Designing a nanobody against a DUF2132 domain-containing protein

The target is a DUF2132 domain-containing protein: MPQEQPNNPLHGITLAQILEQLVQHYGWQELAERIPINCFRSNPSLKSSLTFLRKTPWARERVEGLYLKLRRQTQS

The starting nanobody, numbered sequentially along its chain: QWQLVESGGGLVQAGGSLRLSCTASGRTSVGGNMGWYRQTAGNEREWVAFINGLGQIKYADSVKGRFTISRDNAKNTVYLQMNSLKPEDTAVYYCARIYINLRTGEETYYWGQGTPVTVSS

Folding the sequences together gives this model.
């Protein structure tokens, strides 16, 4: 991502940090209910999930979107 | 619909032990931010222990070394093992599912009904 805007809600936050915070908050079971992808259901781990998300833009977008909702950026 | 149900409270002599259970029902799980709290009459609920979805744990100073929080995701249950109990541990114990707004730090709590614990001298 070449542009980092001052008002970008994900500025300075890595995908790994996003996933860690989501898993801390929800746990794997609730996370899988919100984003039903197999890496969150079957033997979930941060490593395996990050590998899948880095290769899968639609899933990454869902994860980033859920993180923004958890921060109450737009819908709160 | 979901709810948290605590159990395992009762009367115990000082120095004794109890294990509290907190089981979630419905669509929510105990796999995320969970905590144990306690309350005496006329006071606010006091935080006791916390566990998050990565298994990281924190305790209030007053219970460190005596209480242990744990979780069994298969049973959708969180436990509080309370050892070396003192009369000042007498309270109604509540578990909570905790949602934290990551921008503001605001906490939203979903409480169980509570389980009373009495520690006699």
């Amino acid at each position: 991502m070449p542009q980092e805007q001052p008002n970008n809600p994900l500025h300075g936050i890595t995908l790994a940090q996003i996933l860690e915070q989501l898993v801390q908050h929800y746990g794997w079971q609730e996370l899988a209910e919100r984003i039903p992808i197999n890496c969150f259901r079957s033997n979930p781990s941060l490593k395996s999930s990050l590998t899948f998300l880095r290769k899968t833009p639609w899933a990454r977008e869902r994860v980033e979107g859920l993180y923004l909702k958890l921060r109450r950026q737009t819908q709160s | 619909q979901w709810q948290l149900v605590e159990s395992g409270g009762g009367l115990v002599q000082a120095g004794g032990s109890l294990r509290l259970s907190c089981t979630a029902s419905g669509r929510t799980s105990v796999g995320g931010n969970m905590g144990w709290y306690r309350q005496t009459a006329g006071n606010e609920r006091e935080w006791v222990a916390f566990i998050n979805g990565l298994g990281q744990i924190k305790y209030a100073d007053s219970v460190k070394g005596r209480f242990t929080i744990s979780r069994d995701n298969a049973k959708n249950t969180v436990y509080l093992q309370m050892n070396s109990l003192k009369p000042e541990d007498t309270a109604v114990y509540y578990c909570a599912r905790i949602y934290i707004n990551l921008r503001t730090g605001e906490e939203t709590y979903y409480w169980g009904q509570g389980t009373p614990v009495t520690v006699s001298s």

Structures and outcomes here are computed, not measured, with every verdict on binding drawn from a predicted interface score.

What does G31S do in the nanobody's CDR1? The mutant is superior by the score and replaces the start as the incumbent, the best design so far. G31 only grazes target Y26 and G27. Serine adds a small hydroxyl-bearing side chain, hydrogen bonds to the target backbone at Y26 and E30, and rests against G27 and Q29, which probably explains the gain.

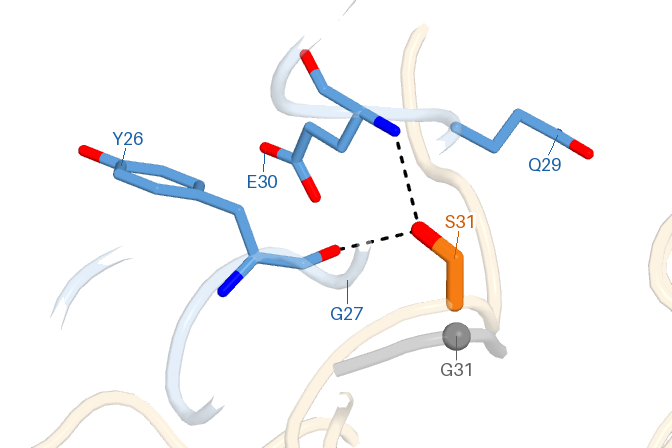
G31S is shown with the old side chain in gray, the new one in orange, and target Y26, G27, Q29 and E30 in blue. Here and below, any dashes link polar atoms that lie close in one sampled model; some don't hold up in repeat predictions, and the text doesn't count them.

How do V30I and N33E fare together in CDR1? By the score they are inferior, and both are dropped. Binder position 30 makes no lasting contact either way. Binder E33 keeps the backbone hydrogen bond with target H25, adds another bond to it, and touches Q24. These added contacts do not explain the decline.

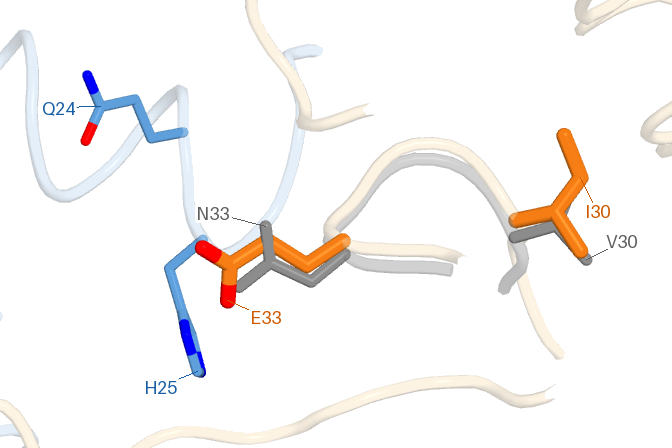
N33E and V30I are shown with target Q24 and H25.

What if N33E comes with Y99F and L102F in CDR3? This mutant is about level with the incumbent, which stays. Binder F102 keeps leucine's contacts with target Y67, L70 and R71 and also reaches Q21, L22 and H25, while binder F99 adds target Q75. N33E might offset this broader packing, but the effects cannot be separated.

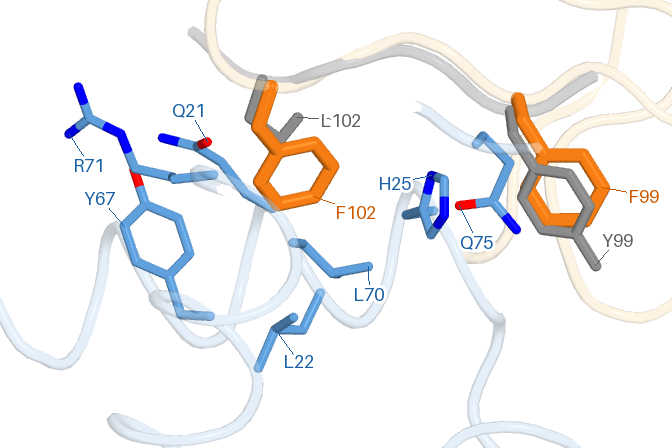
L102F and Y99F appear with target Q21, L22, H25, Y67, L70, R71 and Q75.

What comes of S29R and S31T in CDR1, together with Y99F? The score is essentially unchanged, and none is kept. Binder R29 forms a salt bridge with target E33, but binder T31 lacks serine's bond to target E30, and binder F99 trades target H25 for T74 and Q75. Gains and losses may cancel.

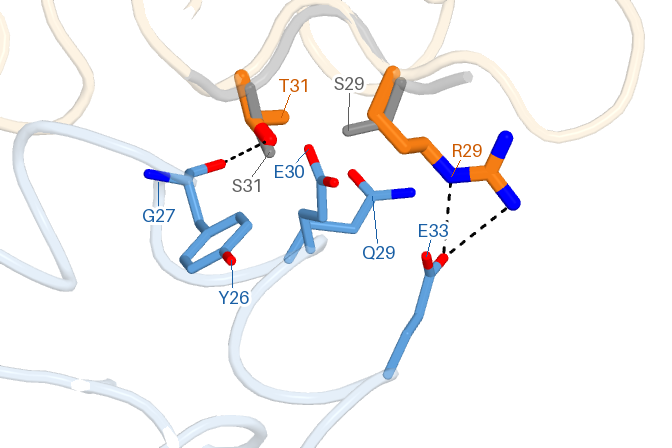
S31T and S29R are shown with target Y26, G27, Q29, E30 and E33.

How does S31G fare alongside R103Y in CDR3? The pair is far inferior by the score. Binder position 103 lies against target R71 with either side chain. Binder G31, however, gives up serine's hydrogen bonds, and neighboring G32 loses its backbone bond with target Y26, making the reversion the likelier cause.

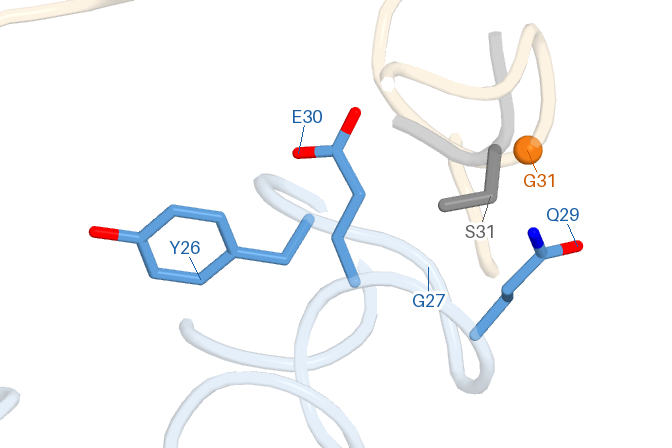
S31G is shown with target Y26, G27, Q29 and E30.

What happens with L102F and Y110H in CDR3? Superior by the score, this mutant becomes the incumbent. Where leucine meets only target Y67, L70 and R71, the larger aromatic ring also covers Q21, L22 and H25, spanning two helical stretches. Binder Y110 merely brushes target S76 and H110 has no stable contact, so F102 is the more plausible contributor, though it is not tested alone.

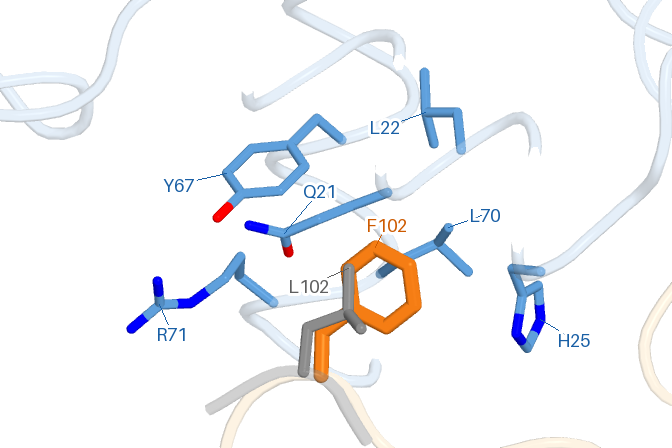
L102F appears with target Q21, L22, H25, Y67, L70 and R71.

Where do V30I, S31G and F102L take the design? The result is far inferior by the score. Binder I30 has no persistent partner, G31 forfeits serine's bonds, and L102 no longer reaches target Q21, L22 or H25. Binder N33 also loses its backbone bond with target H25. Thinner contact in two loops probably accounts for the drop.

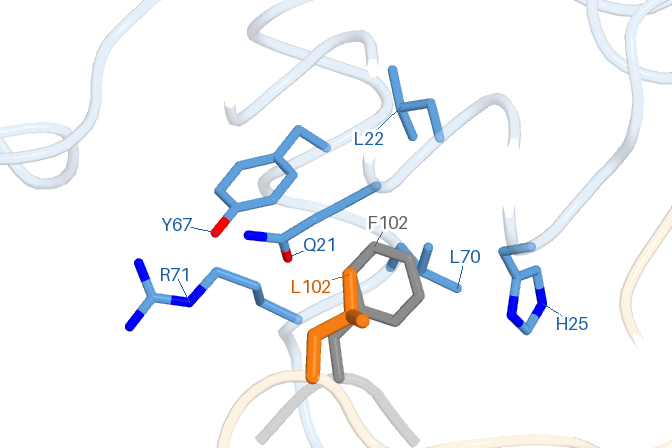
F102L appears with target Q21, L22, H25, Y67, L70 and R71.

What about G32P in CDR1 with N101R in CDR3? The score rates this mutant far inferior, and it cannot be placed reliably on the target, so its contacts are unknown. In the incumbent, binder N101 only skims target Q73, while binder G32 bonds backbone to backbone with target Y26. Proline lacks an amide hydrogen and restricts backbone shape, either of which could upset that pairing.

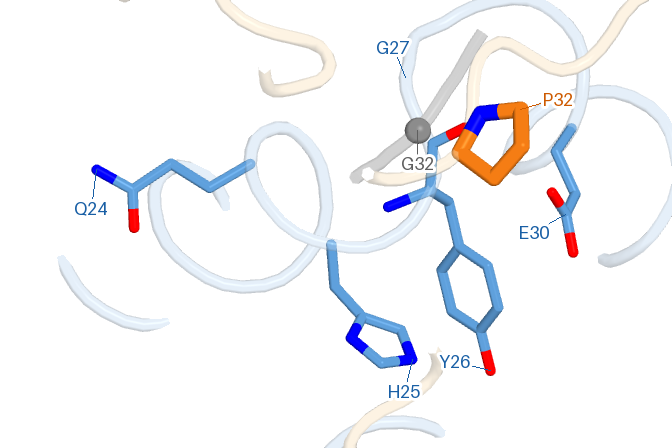
G32P is laid onto the earlier design's pose beside target H25, Y26 and G27.

How do G53R in CDR2 and F102N compare with the incumbent? They are far inferior by the score, with no dependable predicted complex. Arginine may crowd the backbone bond between binder G53 and target Q24, while small, polar asparagine is unlikely to replace the broad packing of binder F102. Either could be responsible.

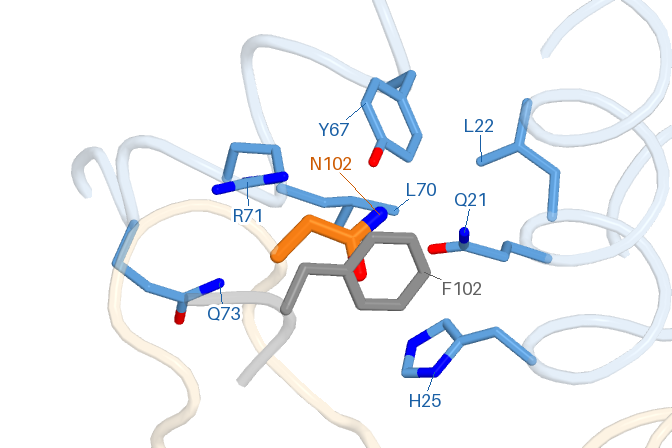
F102N is laid onto the earlier design's pose beside target L22, H25, Y67 and L70.

What follows from S29T, G32T and G53Q? This mutant is also far inferior by the score, and its placement is uncertain. Binder S29 hardly meets the target, but G32 and G53 bond to the backbone of target Y26 and Q24, respectively. Such close approaches may leave little room for side chains.

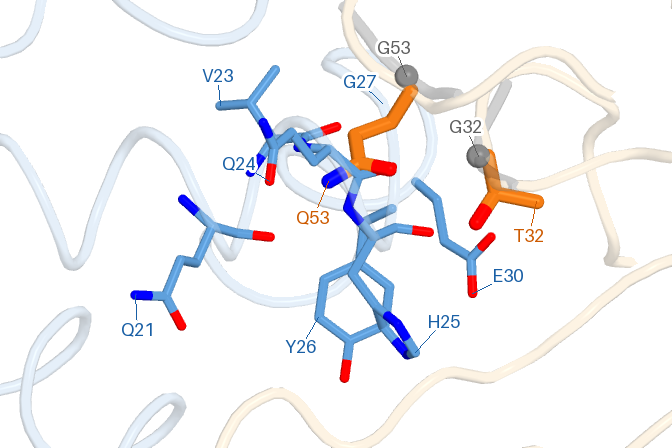
G53Q and G32T are laid onto the earlier design's pose beside target Q24, H25 and Y26.

What do Y99F, Y109H and H110A do in CDR3? Together they are superior by the score, and all pass into the new incumbent. Without tyrosine's hydroxyl, binder F99 keeps target H25 and adds T74 and Q75. Binder N101 now leans on target T74, and binder F102 gains a backbone bond with target L70. Binder positions 109 and 110 have no regular contact before or after. The loop seems to settle more closely, though no single substitution can take the credit.

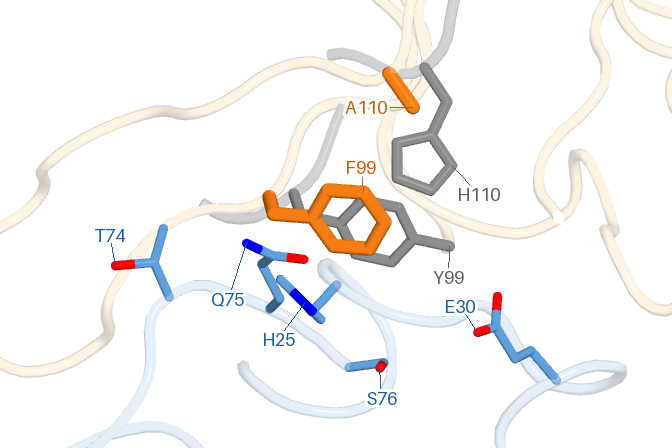
Y99F and H110A are shown with target H25, E30, T74, Q75 and S76.

How does the design respond to Q56E in CDR2 with F102E? It becomes far inferior by the score and has no trustworthy pose. Binder Q56 hydrogen bonds to target Q24 in the incumbent, and glutamate lacks its amide donor. At binder position 102, a charge would probably sit poorly against target L22, Y67 and L70.

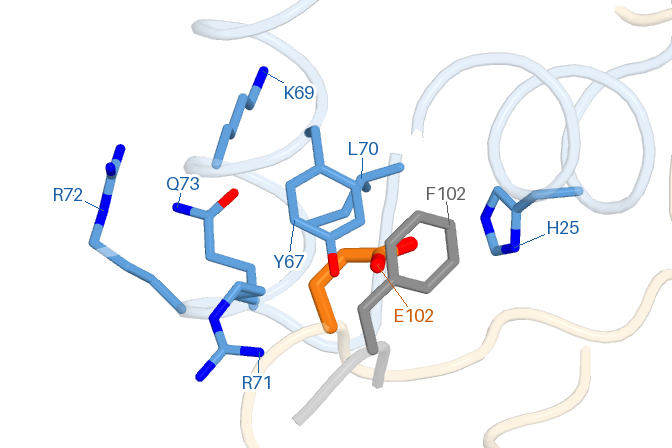
F102E is laid onto the earlier design's pose beside target H25, Y67, L70 and R71.

What is the effect of L54D in CDR2 with R97P in CDR3? By the score the mutant is far inferior, and its contacts cannot be assigned. Binder L54 nestles against target V23, Q24 and L46, a largely nonpolar patch unlikely to suit aspartate. Binder R97 bonds to the backbone of target H25 and forms a salt bridge with E30, neither of which proline's side chain can do.

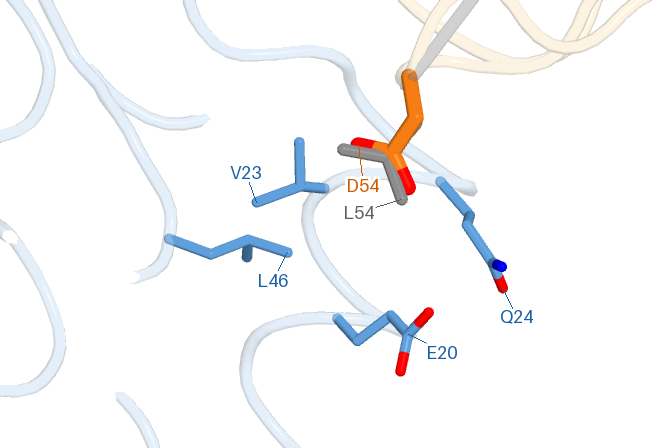
L54D is laid onto the earlier design's pose beside target E20, V23, Q24 and L46.

What if G53E joins R103Y and T108V in CDR3? The combination is far inferior by the score, with no settled placement. In the incumbent, binder R103 touches target R71, and binder T108 just grazes target T74 and Q75. Disturbing the backbone bond from binder G53 to target Q24 is a plausible cause, although R103Y may contribute.

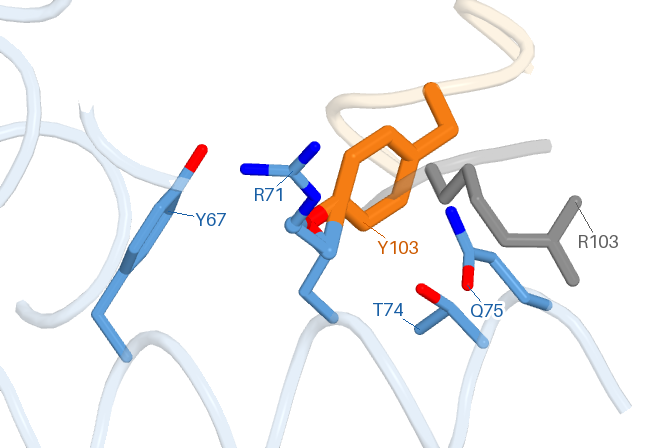
R103Y is shown with target Y67, R71, T74 and Q75.

How does G53S fare alone? It is far inferior by the score and yields no reliable complex. Even a small side chain is disfavored here, in line with the arginine, glutamine and glutamate mutants. The backbone bond to target Q24 may depend on glycine's size or its unusual conformational freedom.

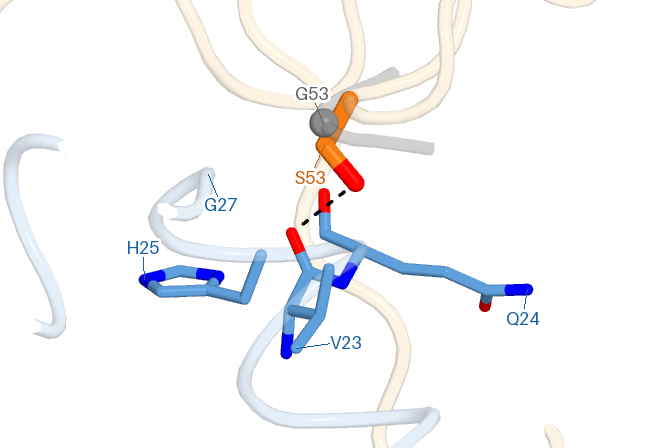
G53S is shown with target V23, Q24, H25 and G27.

What does G32L do alone? The score marks it far inferior, and its pose is unresolved. Like the proline and threonine mutants, it suggests that binder position 32 needs glycine to approach the backbone of target Y26.

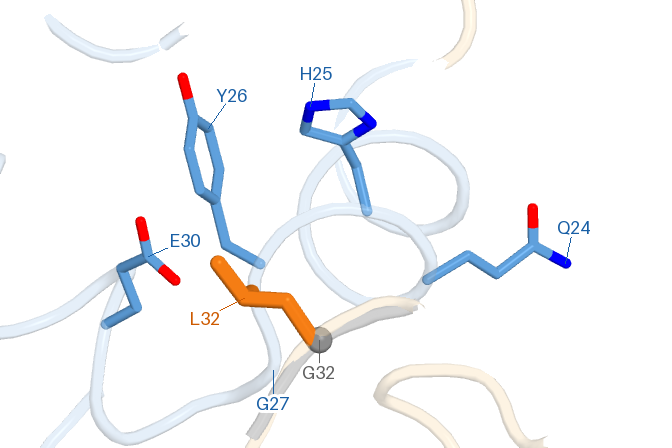
G32L is laid onto the earlier design's pose beside target H25, Y26 and G27.

What happens with S31D? This mutant proves far inferior by the score. Serine's bonds to target Y26 and E30 give way to simple contact with Q29, perhaps because aspartate cannot donate a side-chain hydrogen bond and is repelled by target E30. Binder F99 also loses target Q75, and binder F102 its backbone bond with target L70.

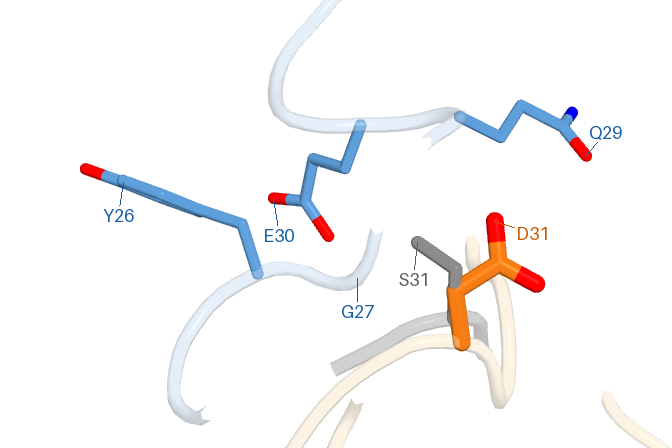
S31D is shown with target Y26, G27, Q29 and E30.

How does N52H fare in CDR2? Far inferior by the score, it leaves the incumbent in place. Binder N52 rests against target Q24, while the mutant has no credible pose. The bulkier ring may disturb the close approach of neighboring binder G53.

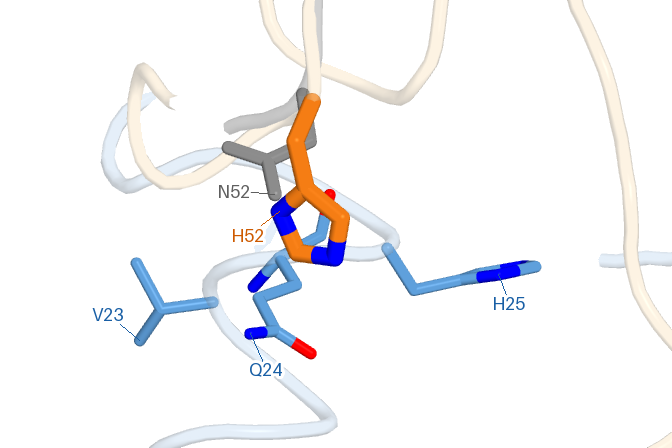
N52H is laid onto the earlier design's pose beside target V23, Q24 and H25.

The best design carries G31S, Y99F, L102F, Y109H and Y110A relative to the start. It is far superior to the start by the score, and its interface is predicted with confidence.

Its sequence is: QWQLVESGGGLVQAGGSLRLSCTASGRTSVSGNMGWYRQTAGNEREWVAFINGLGQIKYADSVKGRFTISRDNAKNTVYLQMNSLKPEDTAVYYCARIFINFRTGEETHAWGQGTPVTVSS

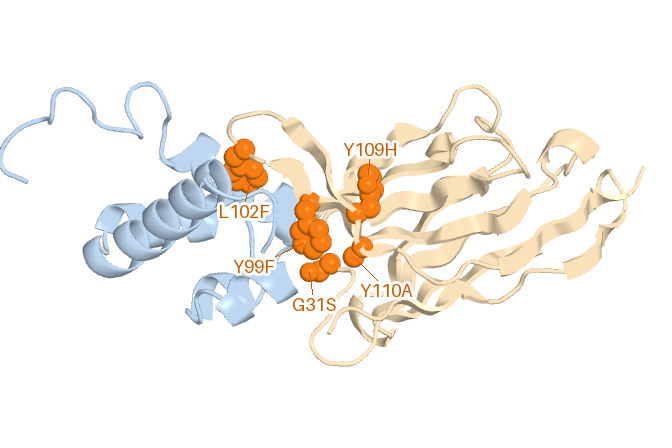
The final complex shows the target in pale blue and the binder in pale orange, with side chains that differ from the start as orange spheres.

The predictions favor a binder whose backbone pairs with target Q24, H25 and Y26 through its own G53, N33 and G32, with a small hydrogen bond donor, serine, at binder position 31. In CDR3 they favor phenylalanine at 102, spanning the target helices around H25 and L70, and phenylalanine at 99, reaching target T74 and Q75, although both improve the score only alongside other substitutions. The best design also retains nonpolar L54 against target V23 and L46, the amides N52 and Q56 at target Q24, and positive R97 opposite target E30.

The predictions most clearly disfavor replacing binder G32 or G53, putting glycine or aspartate at 31, and putting histidine at 52. Combined substitutions also argue against polar or acidic residues at binder position 102, and against losing L54 and R97 together. Extra contacts alone do not guarantee better predicted binding.